The target was the putative RelE protein from Nitrososphaera.

Target sequence: MTFEIRWTESSFNKLQKLDFLTQTRIIEKLDEAASDPFLVAKKLTGVNLYSIRIGDYRVIVSIEKNKMIVFVIDLGHRSKIYKKL

Starting nanobody, numbered sequentially along the chain: QVQLQESGGGLVQAGGSLRLSCAASGSISSKSMWTWYRQAPGKQREWVATMNSDGRAPYASSVEGRFTLSRDNAKNTVYLQMNSLKPEDTAVYYCNLLDRRGNYWGQGTQVTVSS

All structures and binding effects described here were computed, and experiments might show something different.

The first step, Leu98Trp/Arg100Ser in CDR3, was predicted to bind more weakly than the starting design. The binder's Leu98 had packed against target Phe12 and Ile27, while its Arg100 lay along target Trp7 through Phe12 and hydrogen-bonded to the Trp7 backbone. The variant could not be placed reliably, so neither change could be singled out.

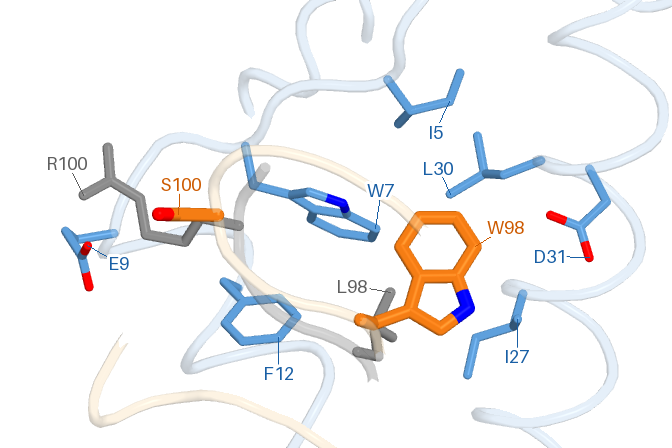
Leu98Trp/Arg100Ser near target Trp7, Glu9, Phe12 and Ile27, with old side chains in gray, new ones in orange and target residues in blue. Only one of the repeated predictions is pictured each time, with dashes for its possible hydrogen bonds; the description keeps to bonds found in a majority of the models.

With Leu98Gly alone, the nanobody was predicted to bind much more weakly, and again no dependable pose emerged. Glycine left no side chain to cover target Phe12 and Ile27, which suggested that this hydrophobic contact helped anchor the complex.

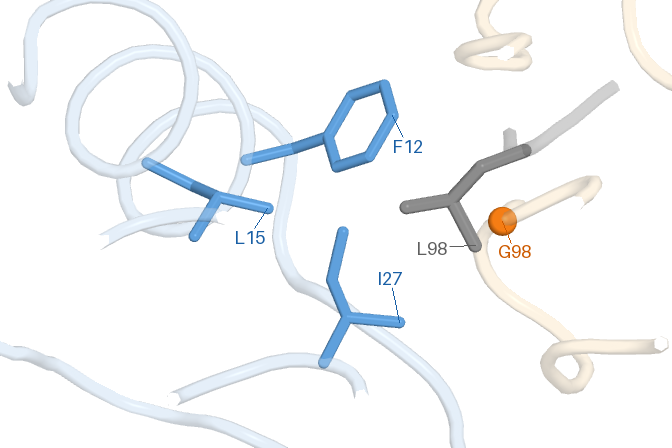
Leu98Gly beside target Phe12, Leu15 and Ile27.

Asp99Asn, also in CDR3, left predicted binding about the same. Both side chains only grazed target Trp7 and Phe12. Elsewhere, binder Asn103 gained a hydrogen bond to target Asp31 and the backbone of binder Lys31 lost one to target Gln16. The starting design remained the baseline.

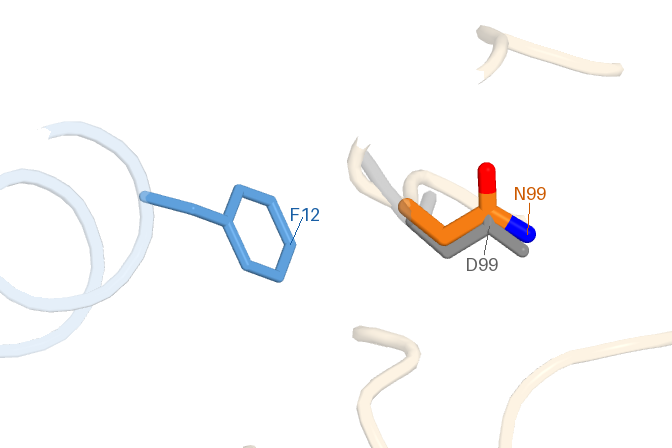
Asp99Asn with target Phe12.

Met33Gln/Leu98Phe was predicted to bind far more weakly. The binder's Met33, in CDR1, had rested on target Phe12 and Gln16, so both changes disturbed residues covering the same aromatic ring. Added polarity at 33 or added bulk at 98 could have been responsible, but there was no trustworthy pose to inspect.

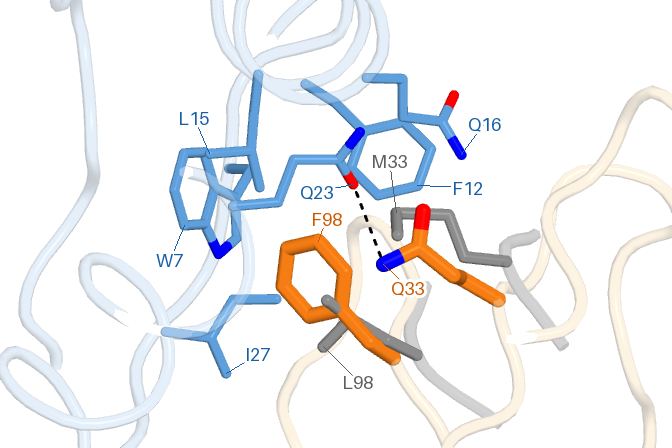
Met33Gln/Leu98Phe among target Phe12, Gln16 and Ile27.

Pro58Ala/Asp99Leu was predicted to bind more tightly and became the baseline. In CDR2, Pro58 had made no consistent contact, whereas the alanine packed on target Phe20. Binder Thr50 also reached Phe20, and framework Trp47 reached target Thr24. Leu99 stayed as peripheral as the aspartate had been. Closer seating of CDR2 was a plausible explanation, although the two changes were not separated.

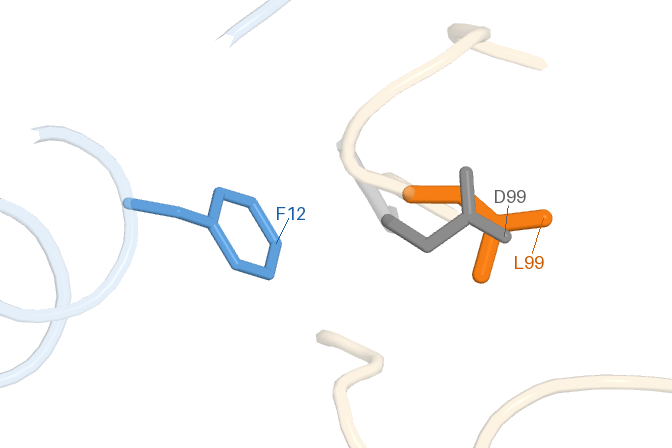
Asp99Leu with target Phe12.

Arg101Lys in CDR3 made no appreciable difference to predicted binding and was not kept. The arginine had sat near the like charge of target Arg6. The lysine, still positive, only brushed target Glu4, Ile5 and Arg6.

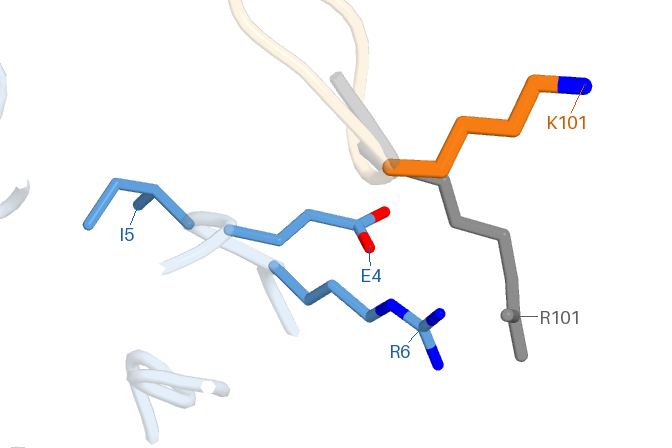
Arg101Lys near target Glu4, Ile5 and Arg6.

The pair Arg56Glu/Arg100Val was predicted to bind much more weakly. In CDR2, position 56 exchanged a hydrogen bond to the backbone of target Gln16 for packing on Phe20. Val100 kept the main-chain hydrogen bond with target Trp7 and still touched Phe12, but lost the arginine's other bond to Trp7 and its packing on Trp7 and Glu9. Either set of losses might have mattered.

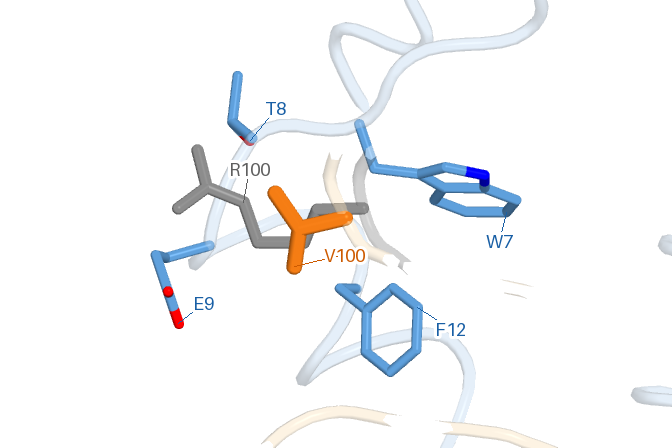
Arg100Val against target Trp7, Thr8, Glu9 and Phe12.

Ala57Ile in CDR2 was predicted to bind more tightly and was carried forward. The contacts did not explain why: both residues hardly reached target Phe20, and the only other difference was that binder Met33 lost its packing on target Leu15.

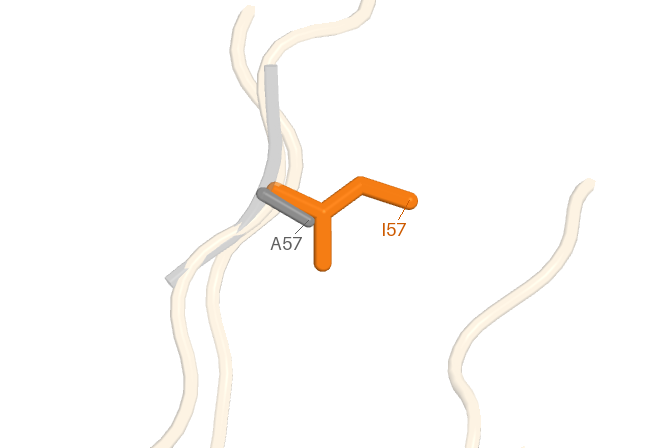
Ala57Ile, with no target residue close enough to be drawn.

With Ser32Tyr/Met33Tyr in CDR1, the design was predicted to bind more tightly, and this became the baseline. Position 32 made no lasting contact in either form. Where Met33 had touched target Phe12 and Gln16, Tyr33 also covered Leu15, Phe20, Gln23 and Ile27 and hydrogen-bonded to Gln23. A broad ring with a polar tip suited this mixture of hydrophobic and amide side chains, making Tyr33 the likelier contributor, though it was not tested alone. The pose also shifted, with framework Trp47 moving from target Phe20 to Glu28 and framework Tyr37 meeting target Asp31.

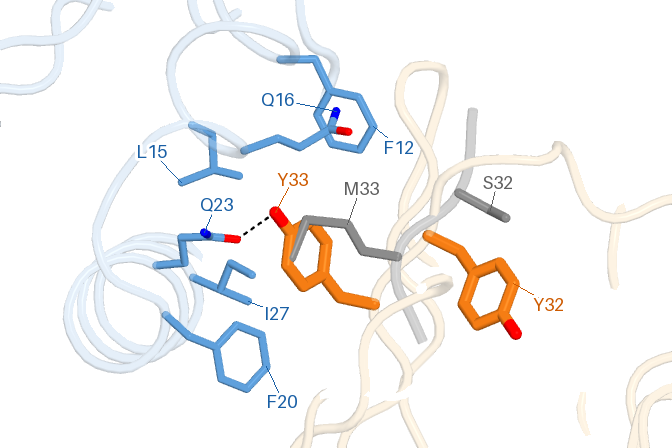
Ser32Tyr/Met33Tyr with target Phe12, Leu15, Gln16, Phe20, Gln23 and Ile27.

Ala58Leu/Leu98Ile gave a design predicted to bind far more weakly. Leu58 extended the alanine's contact with target Phe20 to Leu21 and Thr24. Ile98 kept target Phe12 and Ile27 but lost Trp7, which Leu98 reached in this baseline. Crowding at 58 or the altered branching at 98 could have been the cost.

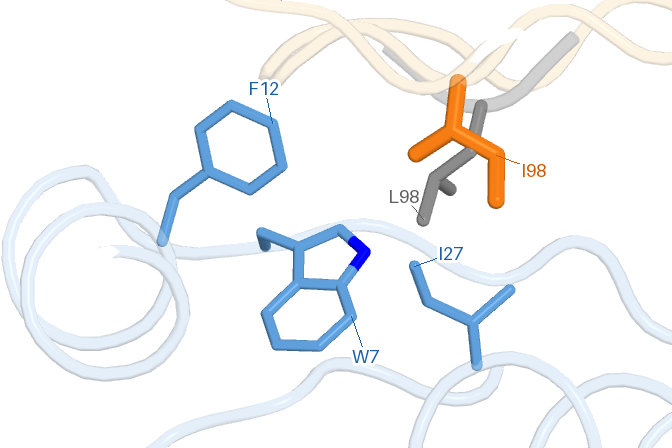
Leu98Ile beside target Trp7, Phe12 and Ile27.

Thr50Asp in CDR2 was predicted to bind much more weakly. The aspartate kept the threonine's packing on target Thr24 and added a hydrogen bond to it. That bond probably could not repay the cost of partly burying a carboxylate beside hydrophobic target residues.

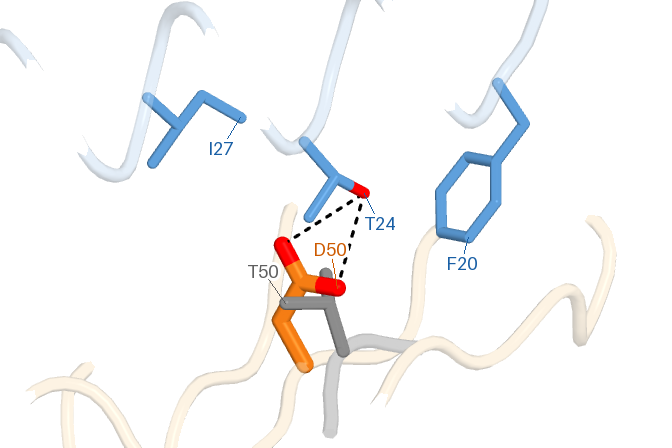
Thr50Asp near target Phe20, Thr24 and Ile27.

The CDR2 variant Asn52Leu was predicted to bind far more weakly. Both side chains packed on target Phe20, but binder Tyr37, Trp47 and Thr50 lost their contacts with target Asp31, Glu28 and Thr24, respectively. Binder Lys31 gained contacts with target Phe12 and Asn13, and Trp47 returned to Phe20. The leucine seemed to unsettle the fit along the target helix.

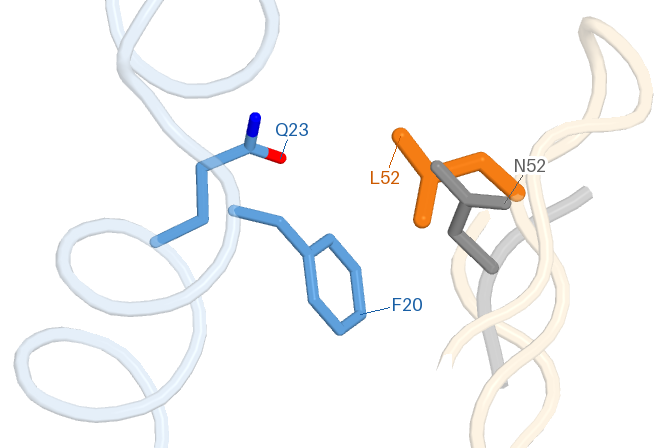
Asn52Leu beside target Phe20 and Gln23.

Changing to Arg56Pro, the design was predicted to bind much more weakly. Proline packed on target Phe20, as the arginine now did, so the contacts offered no explanation. Its rigid backbone may have distorted CDR2.

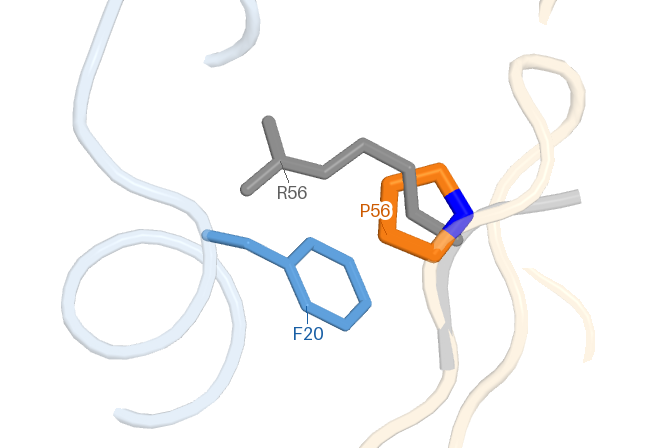
Arg56Pro with target Phe20.

Tyr33Leu/Leu98Gln was predicted to bind more weakly. Leu33 retained target Leu15, Gln23 and Ile27 but gave up Phe12, Gln16, Phe20 and the hydrogen bond to Gln23. Gln98 lost target Trp7 and set a polar amide against Phe12 and Ile27. Both changes thinned the cover over the hydrophobic patch, and either could have contributed.

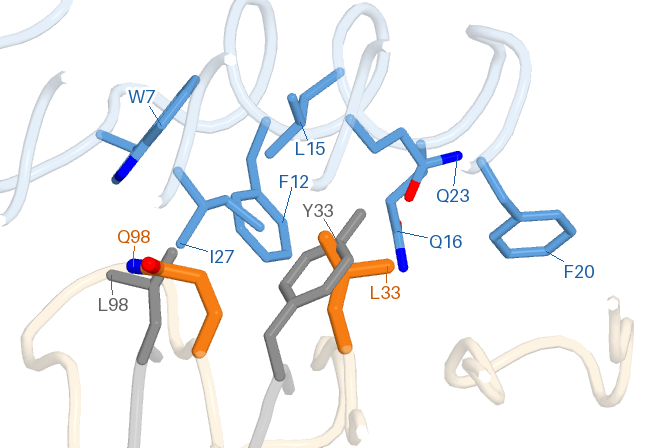
Tyr33Leu/Leu98Gln among target Trp7, Phe12, Leu15, Gln23 and Ile27.

With Thr50Asn, the nanobody was predicted to bind more weakly, despite a new hydrogen bond to target Thr24 and a salt bridge between binder Arg100 and target Glu9. The penalty was smaller than with aspartate, consistent with charge being part of that problem, but the compact threonine still appeared to fit better.

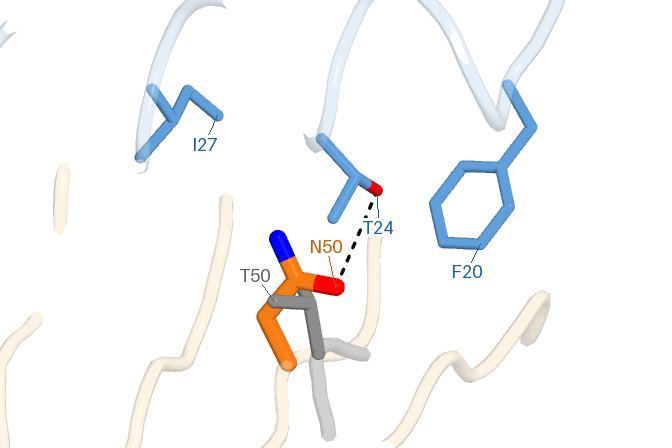
Thr50Asn near target Phe20, Thr24 and Ile27.

Arg56Val/Arg100Tyr was predicted to bind more weakly. Val56 still packed on target Phe20. Tyr100 preserved the main-chain bond with target Trp7 and the packing on Glu9 and Phe12, but lost the additional bond to Trp7 and the packing on Trp7 and Thr8. Binder Leu98 also slipped off Trp7. These losses pointed toward position 100 without isolating it.

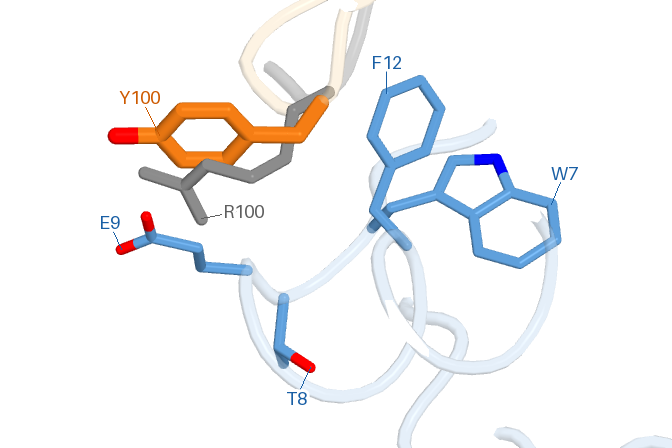
Arg100Tyr against target Trp7, Thr8, Glu9 and Phe12.

The Thr50Gln design was predicted to bind far more weakly. The longer side chain packed on target Phe20 instead of Thr24, and the pose moved. Binder Tyr33 lost its hold on target Gln23 and bonded instead to the backbones of Phe12 and Gln16. Even without a charge, extra length here appeared disruptive.

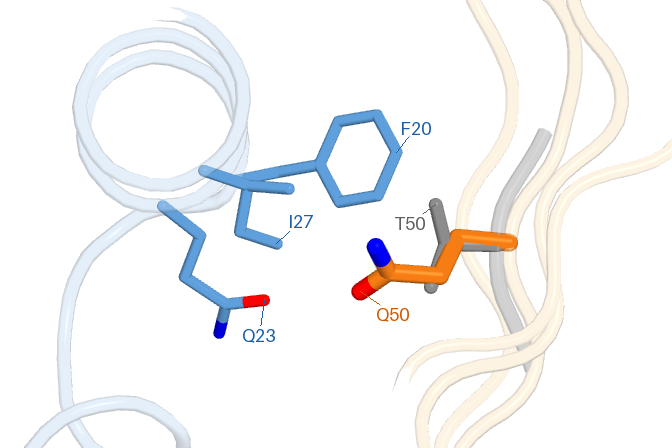
Thr50Gln near target Phe20, Gln23 and Ile27, with the old binder laid onto the new pose.

Tyr33Asn/Gly102Ile was predicted to bind much more weakly. Asn33 hydrogen-bonded to target Gln16 and Gln23, but of the tyrosine's broad packing only Ile27 remained. In CDR3, Ile102 lost the glycine's faint contact with target Glu4 and Ile5, and binder Arg101 replaced Arg100 on target Glu9 and Phe12. Both the missing ring and the rearranged loop were plausible causes.

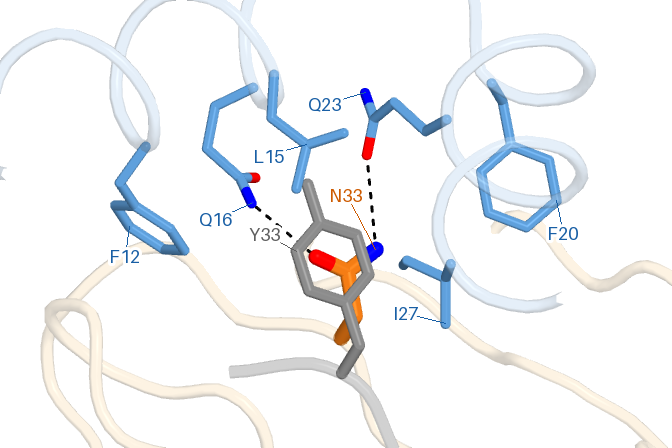
Tyr33Asn with target Phe12, Leu15, Gln16, Phe20, Gln23 and Ile27.

Arg56Glu on its own was predicted to bind more tightly and was kept. The glutamate packed on target Phe20 as the arginine had, so the gain may have been indirect: binder Arg101 formed a salt bridge with target Glu9, and binder Lys31 picked up target Phe12. This suggested that Arg100Val had been the harmful part of the earlier pair, although the baseline had changed since then.

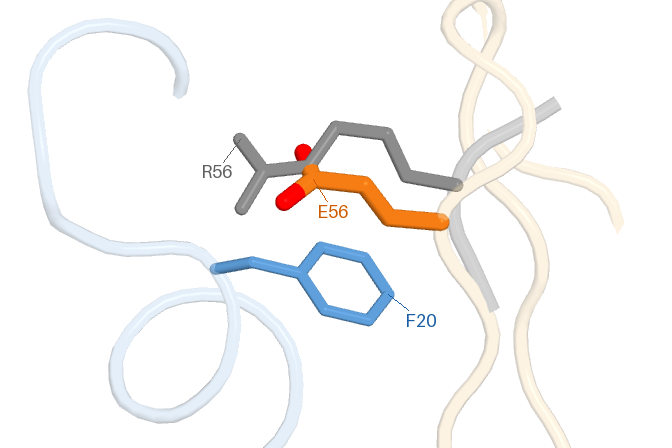
Arg56Glu with target Phe20.

That design was the best of the run. It carried Ser32Tyr/Met33Tyr/Arg56Glu/Ala57Ile/Pro58Ala/Asp99Leu and was predicted to bind far more tightly than the start, with a confidently modelled interface.

Final sequence: QVQLQESGGGLVQAGGSLRLSCAASGSISSKYYWTWYRQAPGKQREWVATMNSDGEIAYASSVEGRFTLSRDNAKNTVYLQMNSLKPEDTAVYYCNLLLRRGNYWGQGTQVTVSS

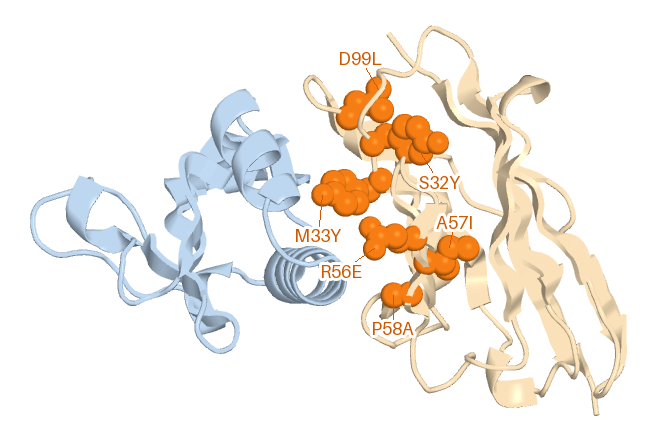
The final complex, with the target in pale blue, the binder in pale orange and the side chains that differ from the start as orange spheres.

Overall, the predictions favored a binder that covered the target's hydrophobic patch around Phe12, Leu15 and Ile27. Tyrosine at binder position 33 spanned it while hydrogen-bonding to target Gln23, and leucine at 98 packed on target Trp7 and Phe12. Every design that replaced Leu98 or Tyr33 fared worse, though mostly with a second change present.

Around target Phe20 and Thr24, the preferred CDR2 had a compact threonine at 50, asparagine at 52, glutamate at 56 and a small alanine at 58, with isoleucine at 57 helping for no evident reason. In CDR3, the favored design kept arginines at 100 and 101 beside target Glu9, the first bonding to target Asn13 and the second forming a salt bridge with Glu9. The framework contributed too, with binder Trp47 on target Glu28, binder Tyr37 and Arg45 at target Asp31, and binder Gln44 bonding to target Glu32 and Ser35.

The predictions disfavored glycine at binder position 98, acidic or amide side chains at 50, leucine at 52 and proline at 56. On this surface, an added hydrogen bond did not make up for a side chain of unsuitable size or polarity.